# Mutations in a nanobody directed at a Burkholderiaceae immunity protein

The nanobody covered a surface of helix, strands and loops on immunity protein 8 of a Burkholderiaceae polymorphic toxin system. Aromatic and aliphatic side chains lay there among charged ones, most of them acidic. No binder was made or tested, and all structures and binding outcomes were computed.

Target sequence, possibly a single domain: MKAEIKSLHSLQLEDRLINYQPDDVSNFGTWIRAHIGPQGEAGSEAFDIEVCTPDWLKSQCAIEGPMWGRHMLIVEAYDYEAIKAVIERYVATCHGDDWAVIAAKLSRMGAWEFEDYQGR

Starting nanobody: EVQLVESGGGLVEAGGSLRLSCVASGLTFLLQAMAWFRQVPGQEREFVSHIWRSGAEIYYADSVKGRFTISRDNAKNAMYLQMNELKPDDTAVYYCAASYRPLPGAMWRRANLFWGQGTQVTVSS

Computed backbone of the complex, before any changes:
């Protein structure tokens, strides 16, 4: 079983990621939602990735203090195709016998909607 | 330098409704997300719902989905929780939380947050 990206969305824009553009490509931080599911099958689960730049991280730490760096993709500048390619490359390495195995691997990249925080 | 004050808690019969309010003061223009948590004595805080400054990315815990509605009024620096079809299991102290960074649901437990002092909700059978 292999994983595939079904769609990429901007949480801030509430639309497809291709339509998102930061005001400053060298200084931004934003959440991407990747809908990822089994290759060739319907359905997907959400994995959220914070894409950001070092300048933004410095500014954000000055405002809120120390930040844990989980589920971050740190880039020099915003480039949709480059960001998509990096996510696709990682997803392509995530394979296993069933979806639970694959989702656990994907959760290293993105905050998984069924991770240990769901309010159940 | 953000301060959060909850209000609207009280005693209500099962099946009833309450509306909670949280008003922020201080450096409120930096706040990007707000959330409701609740806590029963002797238990860890439970995430209830969040809303981003834009009104985007609304999320509910499964236990409250369909019964609770979160909303936000940025002009008043306020967040609201409309609680309908209340159950005894909803009895808790409800806390307002806020962040300088937009957070998806999975990240709230891992962030540095501002907290209010809480408002008691008691649902009688």
């Amino acid at each position: 079983m292999k994983a595939e990206i079904k769609s990429l969305h901007s949480l801030q824009l509430e639309d497809r990621l291709i339509n998102y553009q930061p005001d400053d490509v060298s200084n931004f931080g934003t959440w991407i939602r990747a809908h990822i599911g089994p290759q060739g099958e319907a359905g997907s689960e959400a994995f959220d990735i914070e894409v950001c730049t070092p300048d933004w991280l410095k500014s954000q730490c000055a405002i809120e203090g120390p930040m844990w760096g989980r589920h971050m993709l740190i880039v020099e500048a915003y480039d949709y195709e480059a960001i998509k390619a990096v996510i696709e490359r990682y997803v392509a390495t995530c394979h296993g016998d069933d979806w639970a195995v694959i989702a656990a691997k994907l959760s290293r990249m993105g905050a998984w909607e069924f991770e240990d925080y769901q309010g159940r | 330098e953000v301060q959060l004050v909850e209000s609207g808690g009280g005693l209500v019969e099962a099946g009833g409704s309450l509306r909670l309010s949280c008003v922020a003061s201080g450096l409120t223009f930096l706040l990007q997300a707000m959330a409701w948590f609740r806590q029963v004595p002797g238990q860890e805080r439970e995430f209830v719902s969040h809303i981003w400054r834009s009104g985007a990315e609304i999320y509910y815990a499964d236990s409250v989905k369909g019964r609770f509605t979160i909303s936000r009024d940025n002009a008043k620096n306020a967040m609201y929780l409309q609680m309908n079809e209340l159950k005894p299991d909803d009895t808790a102290v409800y806390y307002c939380a806020a962040s300088y960074r937009p957070l998806p649901g999975a990240m709230w437990r891992r962030a540095n947050l501002f907290w209010g002092q809480g408002t008691q909700v008691t649902v009688s059978s």

Residues are numbered sequentially along each chain, without an antibody numbering scheme. All mutations were in the binder.

## 1. Ala56Leu

The Ala56Leu mutation seemed to do nothing to predicted binding and was not kept. In CDR2, alanine and leucine both rested against target Glu14, so the extra bulk fitted but found no new partner.

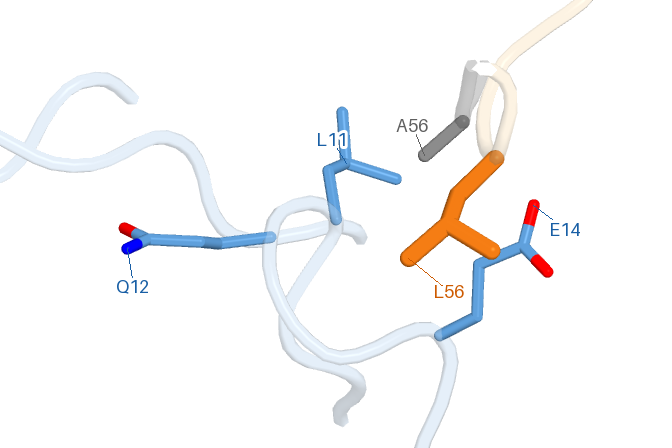
Ala56Leu beside target Leu11, Gln12 and Glu14, with the old side chain gray, the new one orange and target residues blue. Dashes in these pictures mark polar contacts in a single prediction; the description keeps to bonds found in a majority of the models.

## 2. Leu103Ala

The Leu103Ala variant's predicted engagement with the target faded. This CDR3 leucine had only grazed target Trp31, yet the alanine variant could not be placed reliably. The larger side chain may have supported the loop's shape.

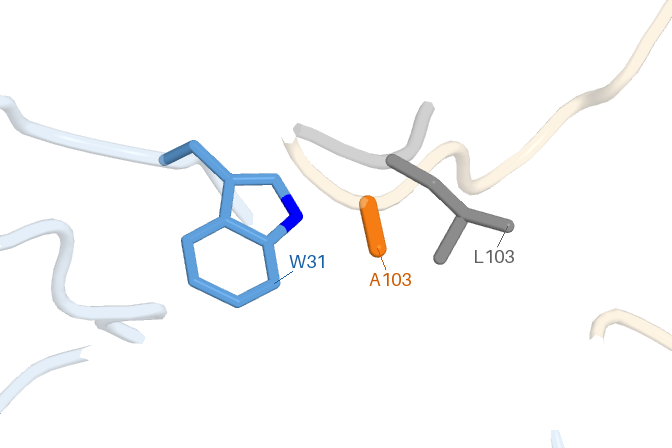
Leu103Ala near target Trp31.

## 3. Arg101Trp

Against the best design so far, the Arg101Trp variant lost on predicted affinity. The CDR3 arginine had formed a salt bridge with target Glu50 and lain against Trp56 and Met67. Tryptophan offered nonpolar surface but no charge, which probably explained the loss, although its modelled position was uncertain.

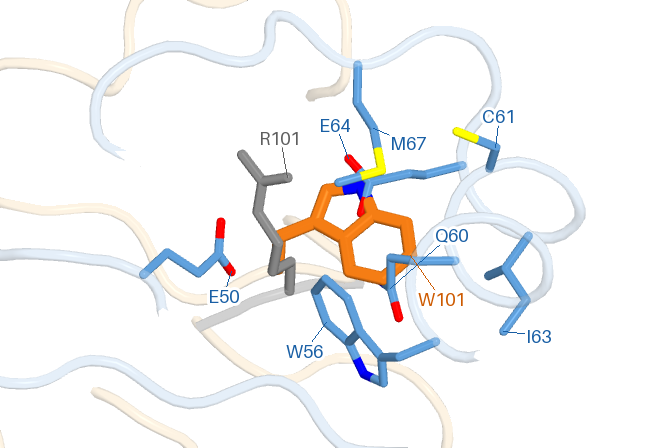
Arg101Trp, overlaid on the earlier pose, near target Glu50, Trp56, Glu64 and Met67.

## 4. Arg110Phe

Variant Arg110Phe behaved as an improved binder in the prediction and became the best design so far. The CDR3 arginine had made salt bridges with target Glu115 and Asp116, but sat close to the like charge of target Arg70. Phenylalanine instead nestled against Trp68 and Arg70. Relief of repulsion and the new aromatic packing apparently outweighed the lost ion pairs.

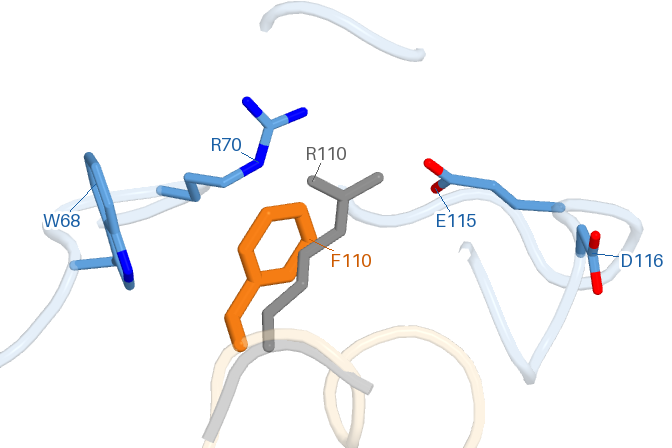
Arg110Phe among target Trp68, Arg70, Glu115 and Asp116.

## 5. Arg101Tyr and Leu103Ile

Arg101Tyr and Leu103Ile, applied together, yielded a far looser predicted binder, with no dependable pose. In the Phe110 background, Arg101 had paired with target Glu50 and Glu64, while Leu103 only brushed Trp31. The missing charge was the likelier cause, but the mutations were not separated.

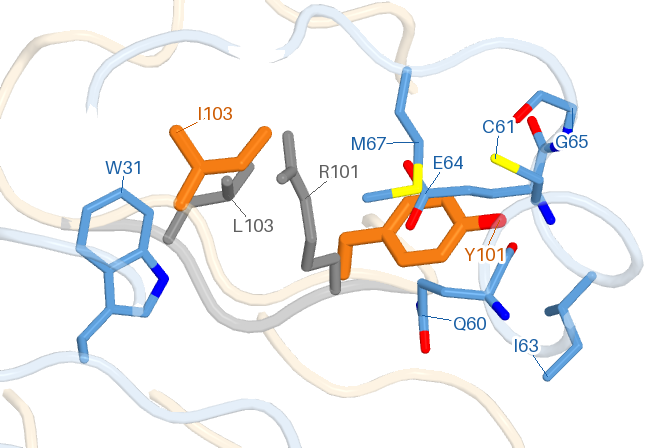
Arg101Tyr and Leu103Ile, overlaid on the earlier pose, near target Trp31, Gln60, Glu64 and Met67.

## 6. Arg101Ile

The Arg101Ile mutation seemed to hurt predicted binding severely, and the binder's placement became uncertain. Isoleucine might suit target Trp56 and Met67, but it could not replace the salt bridges to Glu50 and Glu64. Together with the tryptophan result, this suggested that nonpolar character alone was insufficient here.

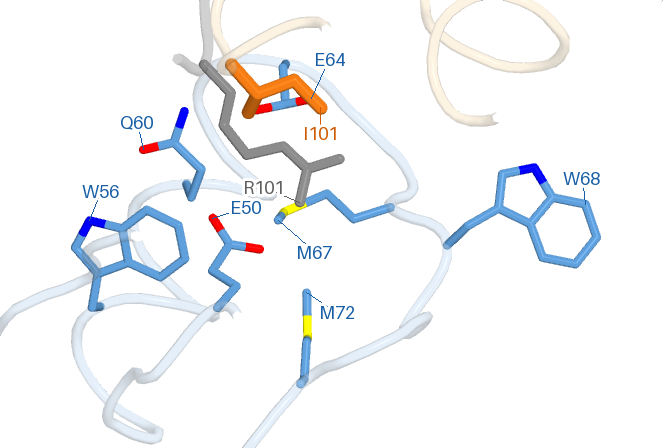
Arg101Ile, overlaid on the earlier pose, near target Glu50, Trp56, Glu64 and Met67.

## 7. Pro102Ser and Phe110Met

With Pro102Ser and Phe110Met, predicted engagement faded sharply, and no reliable complex emerged. The backbone of CDR3 Pro102 had hydrogen-bonded to target Trp31, and Phe110 had lain against Trp68 and Arg70. Serine may have loosened the loop, or methionine may have been a poor substitute for a flat ring.

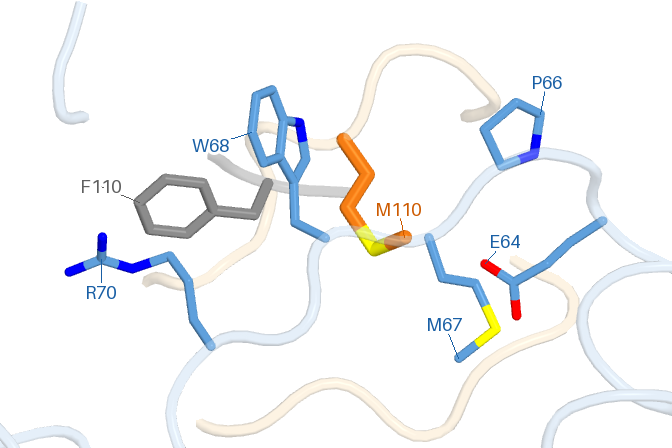
Phe110Met, overlaid on the earlier pose, near target Met67, Trp68 and Arg70.

## 8. Leu103Phe and Gly105Tyr

The variant with Leu103Phe and Gly105Tyr won on predicted affinity, and both CDR3 mutations were carried forward. Position 103 still only skimmed target Trp31, while position 105 exchanged a faint contact with Tyr117 for one with Glu113. Elsewhere, binder Asn112 gained a hydrogen bond to target Glu64, framework Phe47 left target Tyr117, and binder Tyr100 lost its backbone hydrogen bond to target Gln60. The benefit may have come from a repositioned loop, and this design could not assign it to either mutation.

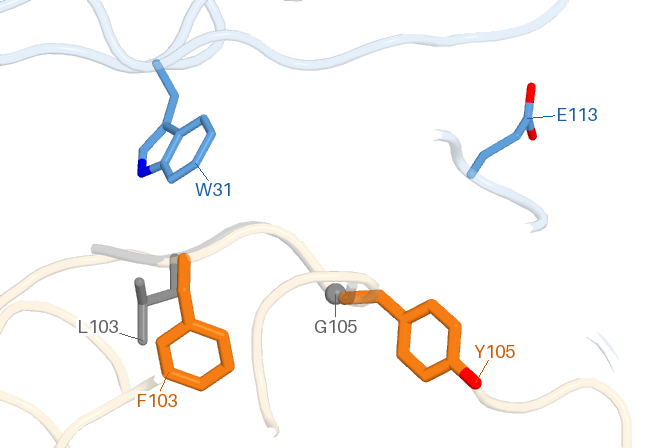
Leu103Phe and Gly105Tyr near target Trp31 and Glu113.

## 9. Phe103Met

Variant Phe103Met was predicted to behave much like the best design so far, so phenylalanine stayed. Methionine made the same slight contact with target Trp31. Binder Glu57 gained contact with target Leu11, and Tyr100 recovered its bond to Gln60, without net benefit. A ring appeared unnecessary at position 103.

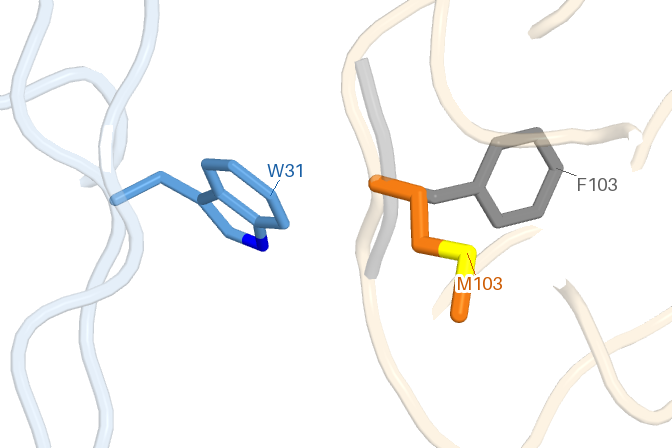
Phe103Met near target Trp31.

## 10. Phe103Leu

Phe103Leu, applied to this binder, yielded a looser predicted complex. The marginal contact with target Trp31 persisted, and Tyr100 again bonded to Gln60. However, binder Arg101 lost its salt bridge to Glu64 and its packing against Glu50, and binder Met107 left target His71. This reversal showed that Phe103 contributed in the Tyr105 background, perhaps because a longer hydrophobic side chain positioned the loop better.

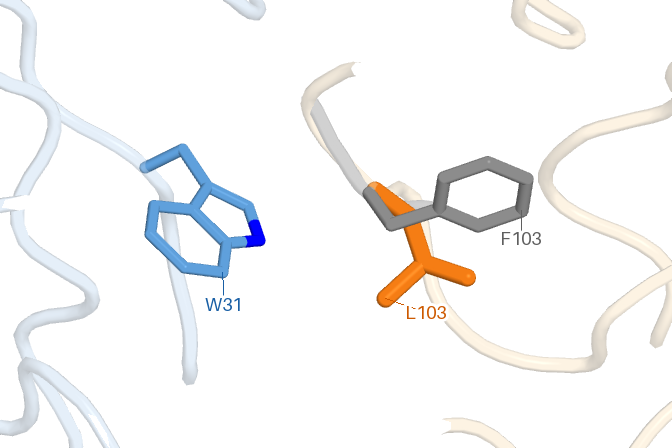
Phe103Leu near target Trp31.

## 11. Leu30Val

The Leu30Val mutation seemed to help predicted binding and gave the new best design so far. The CDR1 leucine had brushed target Ile63, whereas valine made no lasting contact, and neighboring Phe29 settled against Ile63. Binder Arg101 and Asn112 gained packing against target Glu64, while Tyr100 lost it and Arg101 gave up packing against Glu50 and Trp56. The smaller side chain may have let the loops seat differently on the target helix.

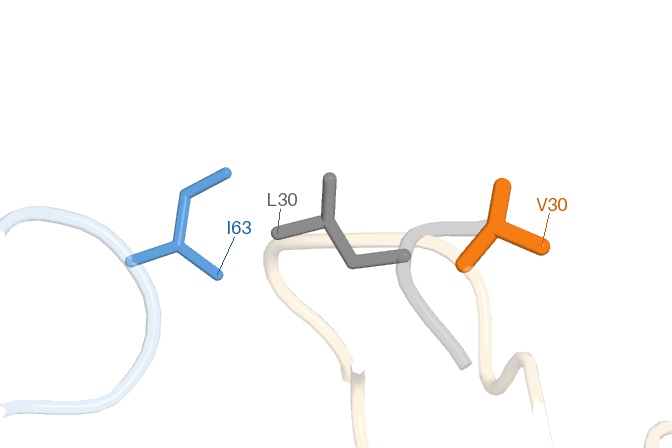
Leu30Val near target Ile63.

## 12. Ala56Lys and Tyr59Arg

With Ala56Lys and Tyr59Arg, predicted engagement fell steeply, and the pose could not be trusted. Ala56 had touched target Glu14, while Tyr59, also in CDR2, had no consistent partner. Added positive charge might seem suited to a nearby glutamate, and the contacts did not explain the loss.

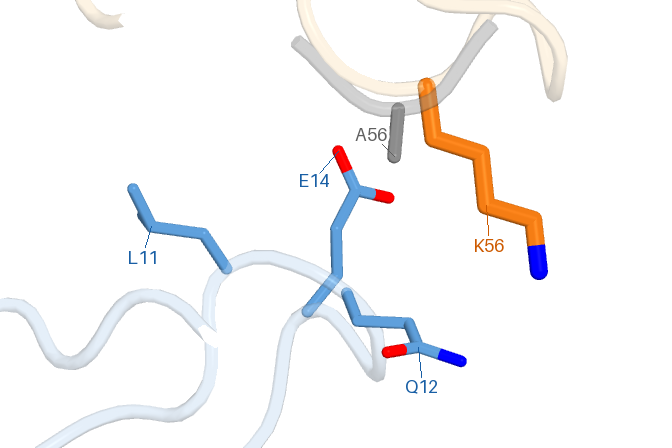
Ala56Lys, overlaid on the earlier pose, near target Leu11, Gln12 and Glu14.

## 13. Tyr100Phe

Against the best design so far, the Tyr100Phe variant roughly tied on predicted affinity and was not adopted. The CDR3 ring stayed against target Ile63 and the backbone bonded to Gln60, while binder Asn112 lost its packing against Glu64. The hydroxyl group appeared dispensable.

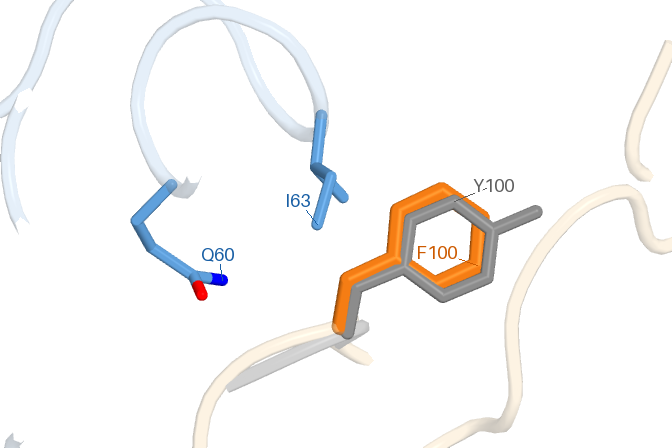
Tyr100Phe beside target Gln60 and Ile63.

## 14. Ala56Lys

Variant Ala56Lys behaved as a severely compromised binder in the prediction, with no trustworthy placement. Lysine alone thus sufficed for a loss like that in design 12. Since leucine had been tolerated against target Glu14, bulk alone was an unlikely cause. The position may have been too enclosed for a long, charged side chain.

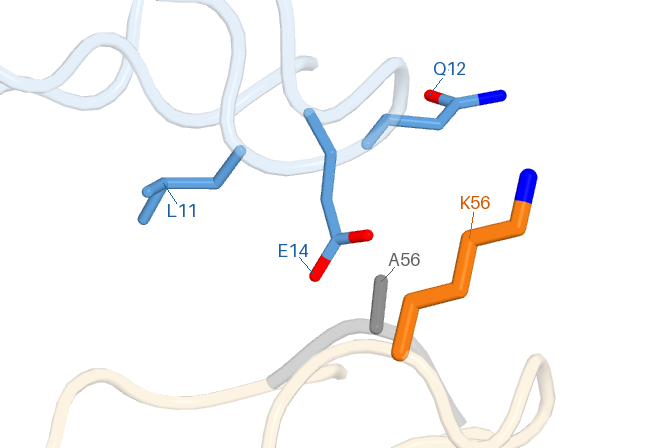
Ala56Lys, overlaid on the earlier pose, beside target Leu11, Gln12 and Glu14.

## 15. Pro102Ala

Pro102Ala yielded a binder predicted to be about equivalent to the best design so far, and proline was retained. Alanine preserved the hydrogen bond to target Trp31, as a backbone interaction would allow. Binder Tyr100 regained its bond to target Gln60, while Arg101 lost contact with that residue. Loss of the proline ring alone therefore seemed unlikely to explain design 7.

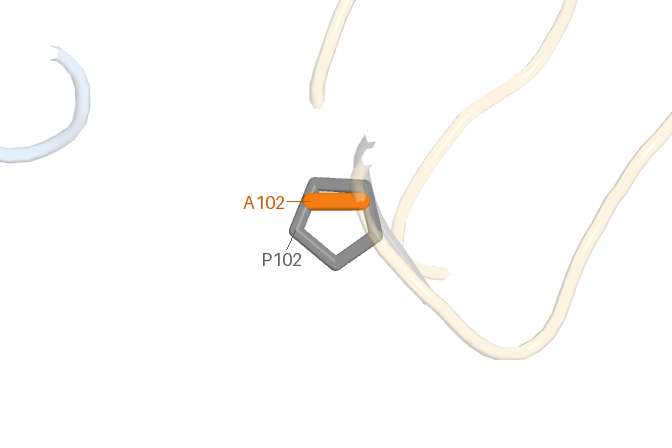
Pro102Ala, with no target residue close enough to be drawn.

## 16. Tyr59Arg and Ala111Gly

The Tyr59Arg and Ala111Gly mutations together seemed to hurt predicted binding greatly. Arg59 formed a salt bridge with target Glu14, where tyrosine had lacked a partner, and binder position 111 in CDR3 made no persistent contact before or after. The contacts did not account for the loss. Glycine may have made the loop too flexible, but neither mutation was examined alone.

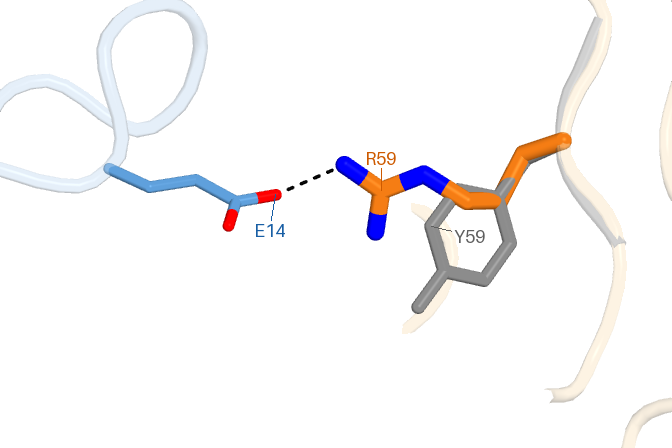
Tyr59Arg near target Glu14, with the earlier binder overlaid on the new pose.

## 17. Phe29Tyr and Arg101Ser

With Phe29Tyr and Arg101Ser, predicted engagement weakened greatly, and the binder could not be positioned with confidence. Phe29 had rested on target Ile63. Arg101 had paired with Glu50 and Glu64 and lain against Gln60 and Met67, a role for which serine lacked both length and charge. The loss matched the other replacements of Arg101, although Tyr29 may have contributed.

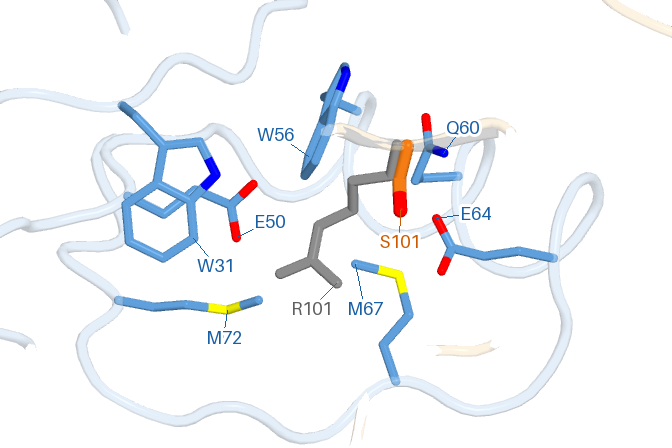
Arg101Ser, overlaid on the earlier pose, near target Glu50, Gln60, Glu64 and Met67.

## The final design

The best overall was design 11, carrying Leu30Val, Leu103Phe, Gly105Tyr and Arg110Phe. It was predicted to bind far better than the starting nanobody, with a confidently modelled interface.

Final sequence: EVQLVESGGGLVEAGGSLRLSCVASGLTFVLQAMAWFRQVPGQEREFVSHIWRSGAEIYYADSVKGRFTISRDNAKNAMYLQMNELKPDDTAVYYCAASYRPFPYAMWRFANLFWGQGTQVTVSS

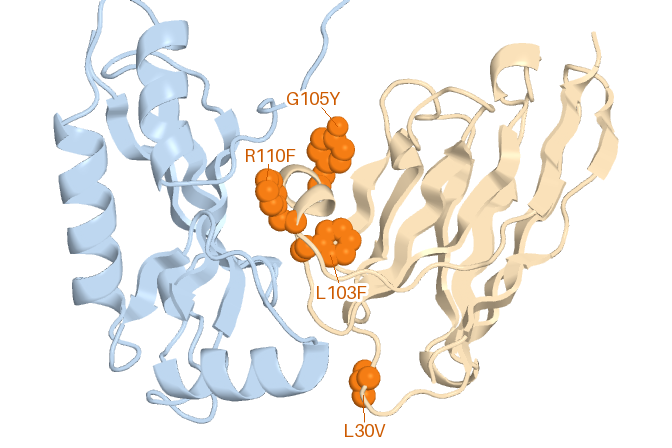
The final complex, with the target pale blue, the binder pale orange and side chains that differ from the start as orange spheres.

## What the predictions favored

CDR3 carried most of the interface. The clearest preference was for arginine at binder position 101, paired with target Glu50 and Glu64. Every design that replaced it fared worse. At position 110, beside target Trp68 and Arg70, phenylalanine was favored over a like-charged arginine, and binder Arg109 supplied a salt bridge to Asp116 in the final model.

Target Trp31 was covered by binder Trp52, Pro104 and Met107 and hydrogen-bonded to the backbone at position 102, where proline or alanine served. Target Ile63 met the rings of Phe29 and of tyrosine or phenylalanine at 100. Binder Glu57 paired with target Arg33, and Asn112 bonded to Glu64 and Pro66, though neither binder residue was varied.

Positions with little direct contact also mattered. The predictions favored phenylalanine or methionine at 103 and valine over leucine at 30, while the separate value of Tyr105 remained unknown. Position 56 accepted alanine or leucine. The changes to avoid were removing Arg101, shrinking residue 103 to alanine, placing lysine at 56, and combining Pro102Ser with Phe110Met or Tyr59Arg with Ala111Gly.